# Side-chain changes in a minibinder directed at CutA

A tryptophan on a β-strand, the second of two in a row, is the most distinctive residue of the site examined here on the bacterial divalent-cation tolerance protein CutA. The site also includes tyrosines, glutamates and a run of aliphatic side chains on helices. All structures and binding effects described below were predicted by computation, and none was measured.

Target sequence: MIYITASDREAALVLARALVGERLVACANVLDGATSVYWWEGRVCEGPEAVLICKTRAELVDKTVARVRELHAYACPCVVALPIDKGNPAYFDWIRTETGG

Starting minibinder, 79 residues: GRLSEEEAARLRAEAEELVRRLKAYAAGYPRDSRLGRAATRLIFRATAVILDTENLEGSEITPREAERIFRAARELLAQ

A model of the two together, with the target as the first chain:
Amino acid sequence: MIYITASDREAALVLARALVGERLVACANVLDGATSVYWWEGRVCEGPEAVLICKTRAELVDKTVARVRELHAYACPCVVALPIDKGNPAYFDWIRTETGG
Amino acid sequence: GRLSEEEAARLRAEAEELVRRLKAYAAGYPRDSRLGRAATRLIFRATAVILDTENLEGSEITPREAERIFRAARELLAQ
């Protein structure tokens, strides 16, 4: 699983469509309405963001992170991976199928 | 696609240049500022032009739509 934040819903959808269309991820969920609290140049800032959650094979994580870095507007985007330990085996098979594995 | 290969390459090249300049511009502003948000929005819109010309079947972005995005980007960069 790859967790990504974007500036808004539209930005998250640009990323989602690219990553799914390029078969780097099997699917992407866009969750609007997040509020991010973060440091910016020594100050604590707040702002609206959208969350993008992607599911892909472990072998594609590094390639997906690199592609997000290329496409994302931020110089240092939030793009992090969380390993999926267990789940529905049929869903895992579907992920492998849709990402060419 | 809806665009010729030559038109697509021209639009992609201009969009790529503007994305580079917009990223440099945005680095000077907080992400939640008016100018930071404006630059971020235009970066993603220009990125959508690039992707439409490279990776998506059935390009949907017209040259006129792309030029509107490019004009807005150049106007922001002139500030």
């Amino acid at each position: 699983m790859i967790y990504i934040t974007a500036s808004d819903r539209e930005a998250a959808l640009v990323l989602a469509r690219a990553l799914v269309g390029e078969r780097l991820v099997a699917c992407a969920n866009v969750l609007d309405g997040a509020t991010s609290v973060y440091w910016w140049e020594g100050r604590v800032c707040e702002g609206p963001e959208a969350v993008l959650i992607c599911k892909t094979r472990a072998e594609l994580v590094d390639k997906t992170v690199a592609r997000v870095r290329e496409l994302h507007a931020y110089a240092c985007p939030c793009v992090v991976a969380l390993p999926i330990d267990k789940g529905n085996p049929a869903y895992f098979d579907w992920i492998r199928t849709e990402t060419g594995g | 696609g809806r665009l010729s290969e030559e038109e697509a390459a021209r639009l992609r090249a201009e969009a790529e240049e503007l994305v580079r300049r917009l990223k440099a511009y945005a680095a000077g502003y907080p992400r939640d500022s008016r100018l930071g948000r404006a630059a971020t929005r235009l970066i993603f819109r220009a990125t959508a032009v690039i992707l439409d010309t490279e990776n998506l079947e059935g390009s949907e972005i017209t040259p006129r739509e792309a030029e509107r995005i490019f004009r807005a980007a150049r106007e922001l960069l002139a500030q």

Each mutant was made from the best design so far, termed the reference, and compared with it. The first reference was the starting design, which could not be placed reliably on CutA. All changes were made in the binder.

## L51F/N55K

L51F/N55K was disfavored by the calculation. It put an aromatic ring on helix 2 and a positive charge in the following loop. Neither mutant nor reference had a dependable pose, so contacts could not explain the result.

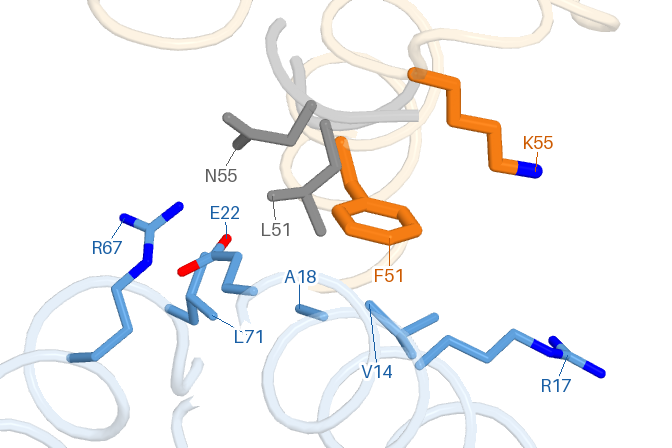
L51F/N55K with target V14, R17, A18, E22, R67 and L71; old side chains are gray, new ones orange and target residues blue. Only one of the repeated predictions is pictured each time, with dashes for its possible hydrogen bonds; only those that persist from model to model count as bonds in the text.

## Y29S/P30V/R37L

Y29S/P30V/R37L was predicted to be harmful. The loop between helices 1 and 2 lost a tyrosine and a rigid proline, while helix 2 exchanged an arginine for leucine. The binding mode remained undefined.

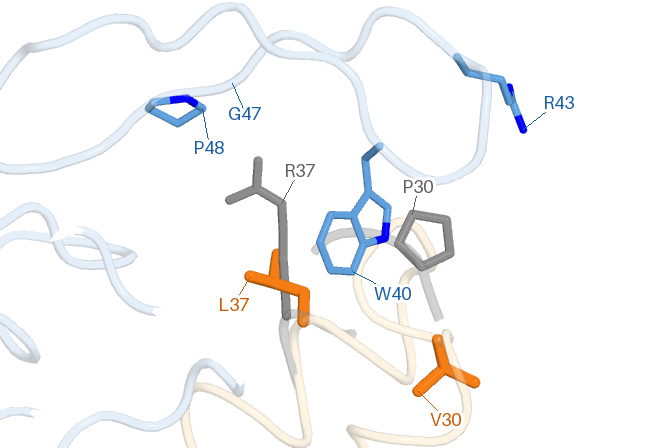
R37L and P30V with target W40, R43, G47 and P48.

## R31K/T47I/L51W

By the score, R31K/T47I/L51W was inferior. It kept the positive charge in the loop and added hydrophobic bulk to helix 2, but produced no credible interface to interpret.

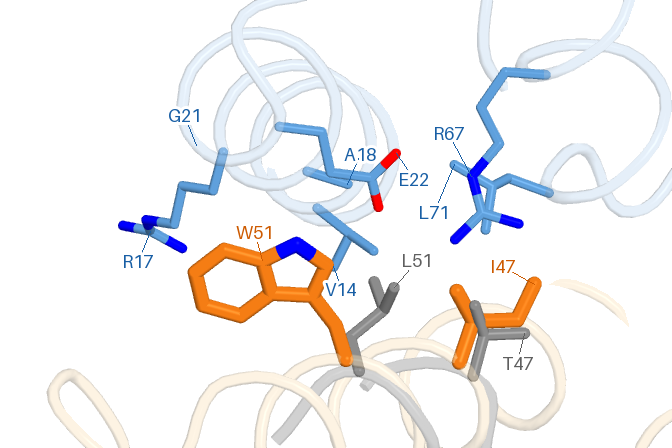
L51W and T47I with target residues including V14, A18, R67 and L71.

## P30L/I43W/T47W

The calculation disfavored P30L/I43W/T47W, which replaced the loop proline and placed tryptophans on successive turns of helix 2. Although such rings can bury considerable surface, the binder's placement stayed uncertain.

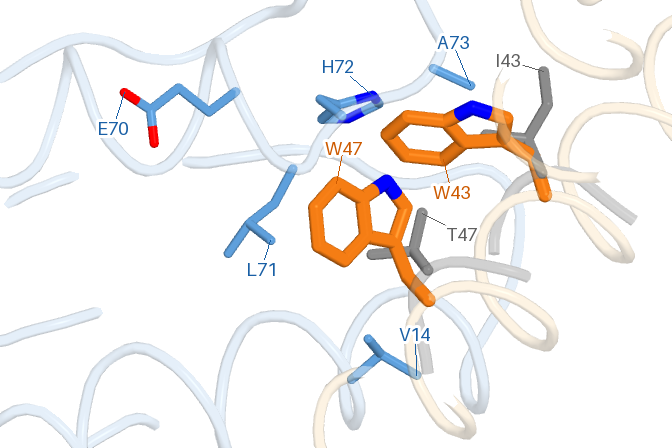
I43W and T47W with target V14, E70, L71, H72 and A73.

## A27I/R31I/D32N

A27I/R31I/D32N was predicted to be harmless, with no clear benefit, and was not kept. Enlarging an alanine on helix 1 and removing two opposite loop charges left the pose unresolved.

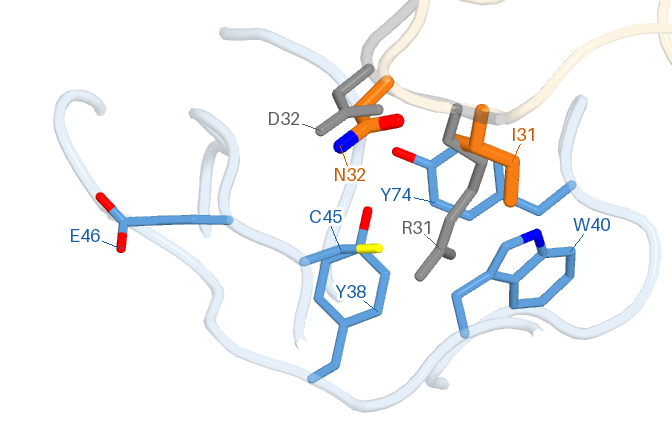
R31I and D32N with target Y38, W40, C45, E46 and Y74.

## Y29F/F44D/L51H

Y29F/F44D/L51H was inferior to the reference by the score. The loop tyrosine lost its hydroxyl, and two hydrophobic positions on helix 2 became polar. Without a trustworthy pose, the cause could not be traced.

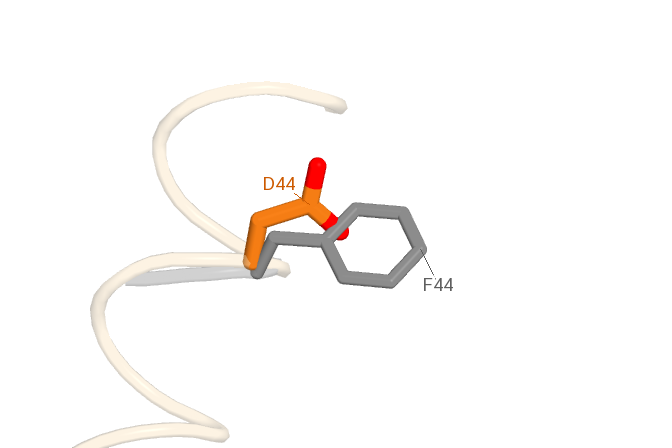
F44D, with the earlier binder superposed on the new pose and no target residue near enough to be drawn.

## T40W/F44H

The pair T40W/F44H was predicted to be harmful. On adjacent turns of helix 2, threonine gave way to a bulky indole and phenylalanine to a more polar imidazole. No reliable contacts emerged.

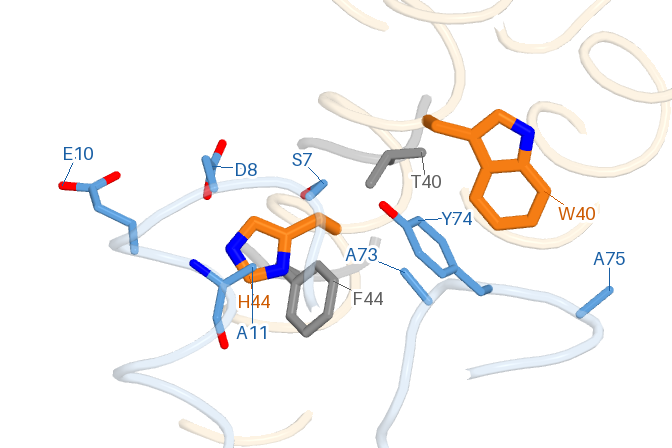
T40W/F44H with target residues including S7, E10, A11, A73 and Y74.

## T47V

T47V was neither favored nor disfavored by the calculation. Exchanging a hydroxyl for a methyl group preserved the shape of this helix 2 residue, and the binder still lacked a defined position.

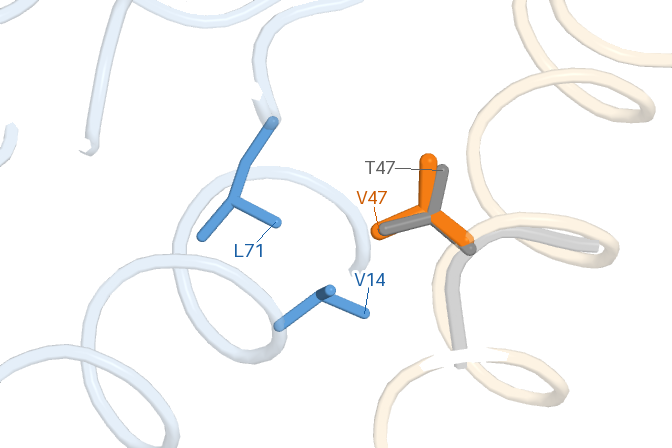
T47V with target V14 and L71.

## T40I

By the score, T40I was about level with the reference. A larger, nonpolar side chain at this point on helix 2 did not settle the pose, and the starting design remained the reference.

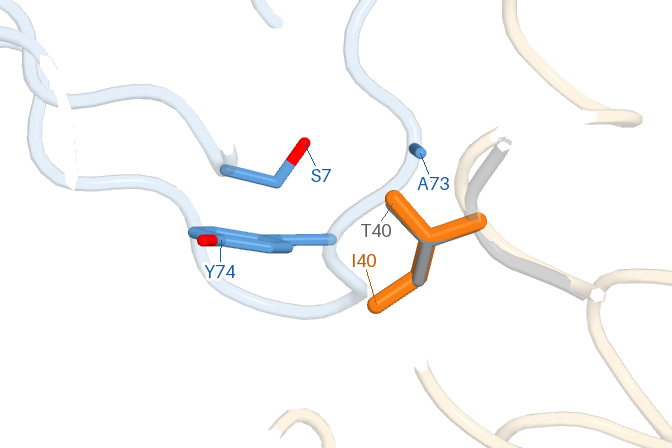
T40I with target S7, A73 and Y74.

## K23R/A27L/D32F

K23R/A27L/D32F was predicted to be helpful and became the reference. The binder now had an interpretable interface. On helix 1, its R23 formed hydrogen bonds to the backbone of target E70, H72 and A73, while its L27 only grazed target A75. In the binder's loop, F32 lay against target Y38, E46, G47 and E49.

Arginine can donate hydrogen bonds to several carbonyls at once. Phenylalanine can cover a tyrosine and the flat surface over a glycine, whereas the original aspartate may have been repelled by the nearby glutamates. Both explanations were plausible, but the three changes came together and none could be credited alone.

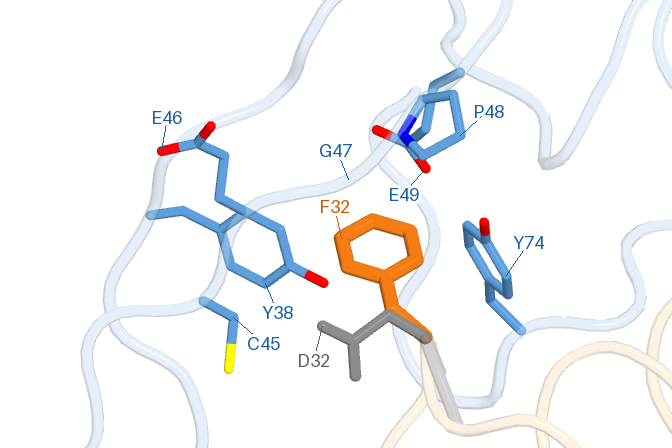
D32F with target residues including Y38, E46, G47 and E49.

## R23M/F32S/L51V

The calculation strongly disfavored R23M/F32S/L51V, and the binder could no longer be placed with confidence. Methionine could not supply the hydrogen bonds of binder R23, and serine lacked the ring that had covered the strands around target Y38. Valine shortened the helix 2 side chain that had met target L71. Any of these losses may have contributed.

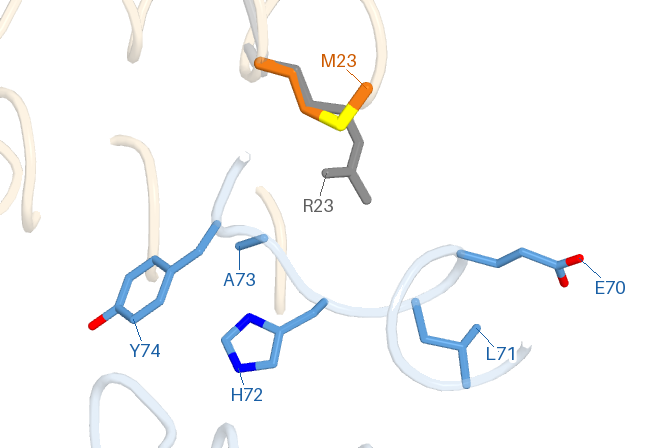
R23M, superposed on the earlier design's pose, with target E70, L71, H72, A73 and Y74.

## R23T/F32N

R23T/F32N was far inferior by the score. Short polar residues replaced both the arginine that reached the target backbone and the ring beside target Y38, and the defined pose was lost again. Because binder L51 was untouched this time, the result suggested that the interface depended on binder R23, F32 or both.

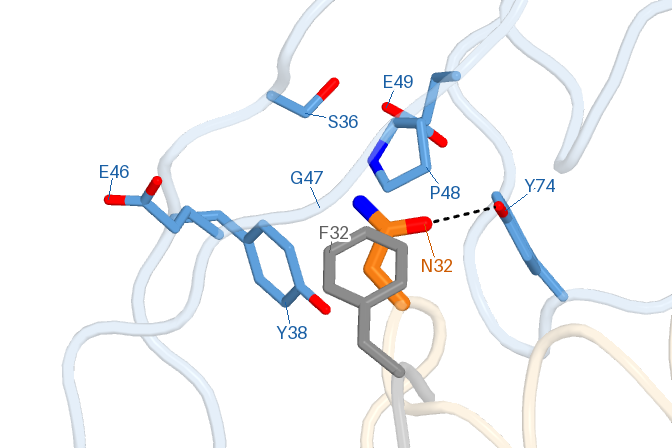
F32N with target residues including Y38, E46, G47 and E49.

## F44T

F44T was strongly favored by the calculation and was carried forward. The phenylalanine on helix 2 had contacted target A11, V14, L15, H72 and A73, whereas threonine sat against target E10, A11 and V14. Elsewhere, binder R45 gained packing against target E10, binder T47 met target L71, and binder R31 formed a hydrogen bond to the backbone of target C76.

A smaller side chain thus improved the modelled interface. The ring had probably acted as a wedge, and its removal may have let the rest of helix 2 settle against the target.

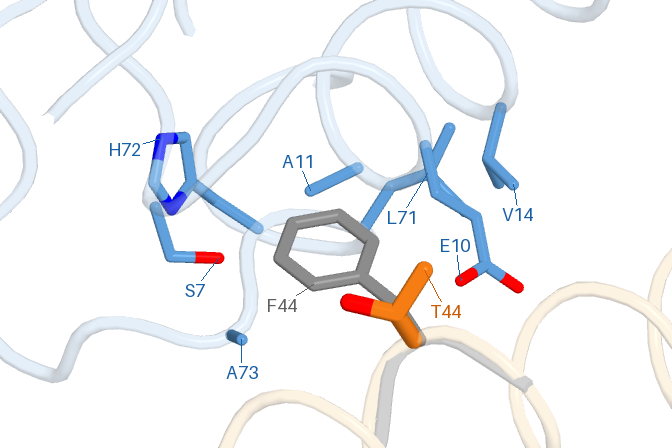
F44T with target S7, E10, A11, V14, L71, H72 and A73.

## L56S

L56S was predicted to be harmless, but offered no advantage and was not adopted. Neither leucine nor serine at this loop position made lasting contact with CutA, consistent with the neutral result.

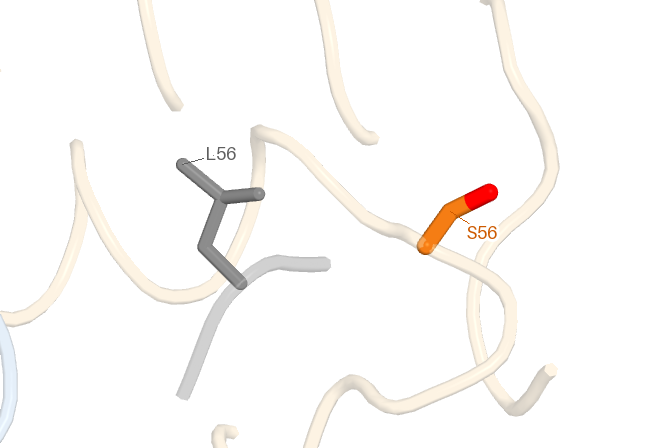
L56S, with the earlier binder superposed on the new pose and no target residue within drawing range.

## F32Y/R45H/L51R

F32Y/R45H/L51R was predicted to be very harmful and left no dependable pose. Tyrosine added a hydroxyl to the loop ring that had rested on the target's strands. On helix 2, the shorter, mostly neutral histidine replaced an arginine that had formed a salt bridge with target E10. Arginine in turn brought a charge to where leucine had met the nonpolar target residues A18 and L71. The two helix changes looked chemically unsuitable, although the individual effects were not separated.

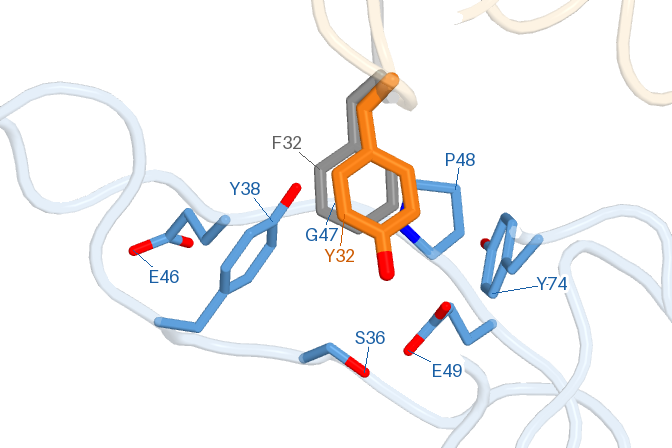
F32Y, superposed on the earlier design's pose, with target residues including Y38, E46, G47 and E49.

## T44Y

By the score, T44Y was far inferior to the reference. Tyrosine gave up threonine's contact with target E10 but recovered those of the original phenylalanine, adding hydrogen bonds to target H72 and the backbone of target A73. Binder R23 also gained a bond to that backbone.

Along helix 2, however, binder R45, T47 and L51 lost their packing against target E10, L71 and A18, respectively. This supported the wedge interpretation: a large ring at position 44 appeared to make its own contacts at its neighbors' expense.

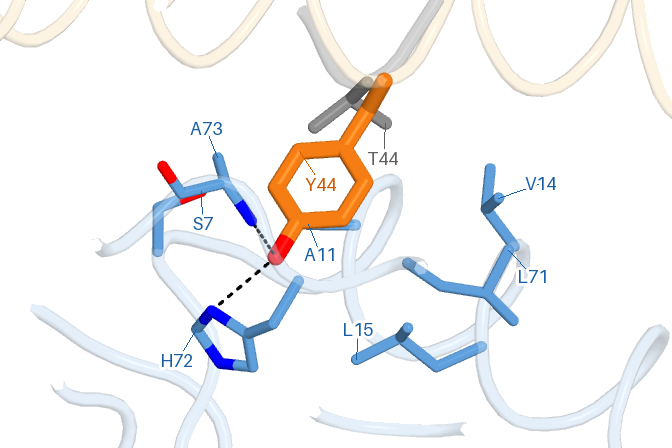
T44Y with target S7, A11, V14, L15, L71, H72 and A73.

## R2P/T40F

The calculation favored R2P/T40F, which became the reference. Binder position 2, in the N-terminal loop, had no persistent contact before or after. On helix 2, threonine had only brushed target S7, A73 and Y74, whereas phenylalanine packed against them. Binder R31 lost its hydrogen bond to the backbone of target C76 and came to rest on target Y38.

The ring probably filled space that threonine had left open, although a contribution from proline was not excluded. Isoleucine and tryptophan had brought no gain at position 40, but both were tested in a binder without a defined pose, and tryptophan only alongside F44H.

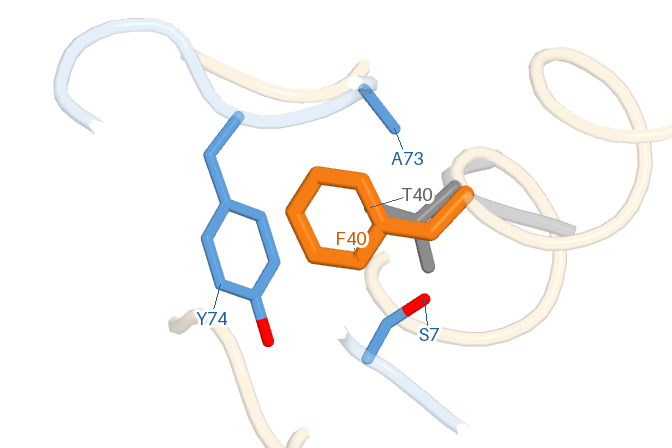
T40F with target S7, A73 and Y74.

## R37I/L51F

R37I/L51F, both on helix 2, was strongly disfavored by the calculation. Isoleucine lost the arginine's glancing contact with target P48. Phenylalanine kept leucine's contact with target L71 and extended to target V14 and A18, yet binder R31 no longer packed against target Y38, nor binder R45 against target E10. The larger ring may have displaced the helix, but the loss of the arginine could also have mattered.

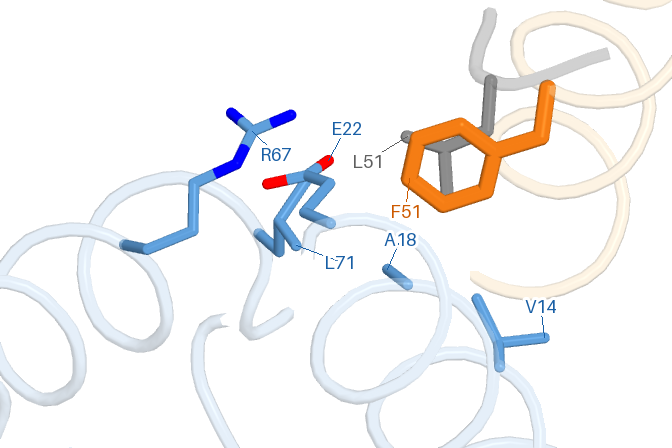
L51F with target V14, A18, E22, R67 and L71.

## R2P/K23R/A27L/D32F/T40F/F44T

The best design overall combined K23R/A27L/D32F, F44T and R2P/T40F. It was far superior to the starting design by the score, and its interface was predicted with confidence.

Final sequence: GPLSEEEAARLRAEAEELVRRLRAYALGYPRFSRLGRAAFRLITRATAVILDTENLEGSEITPREAERIFRAARELLAQ

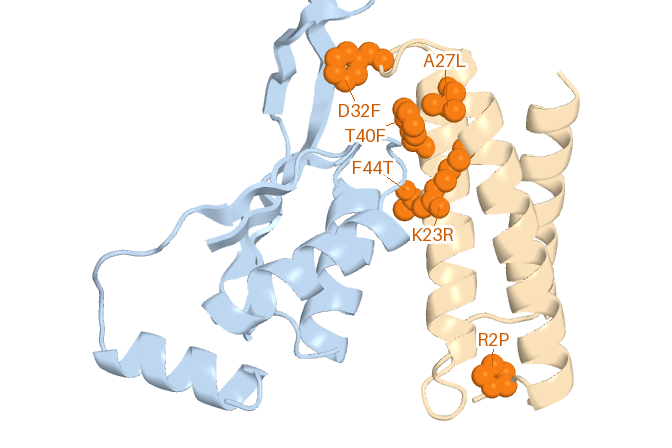
The final complex, with CutA in pale blue, the binder in pale orange and side chains that differ from the start as orange spheres.

On helix 1 and the adjoining loop of the binder, the predictions favored arginine at position 23, donating hydrogen bonds to the backbone of target E70 and H72, together with phenylalanine at 32, covering target Y38, E46, G47 and E49. Binder P30 lay against the distinctive target tryptophan, W40, while binder R31 packed against target Y38 and Y74 and formed a salt bridge with target E49.

On helix 2, they favored phenylalanine at 40 against target S7, A73 and Y74, and a small residue, threonine, at 44 against target E10, A11 and V14. Retained binder residues completed this face, with I43 on target A73, R45 paired with target E10, and L51 on target L71.

The clearest thing to avoid was an aromatic ring at binder position 44, however extensive its own contacts. The predictions also disfavored replacing binder R23 and F32 together, as well as every mutant that altered binder R45 or L51, although those two positions were never changed alone.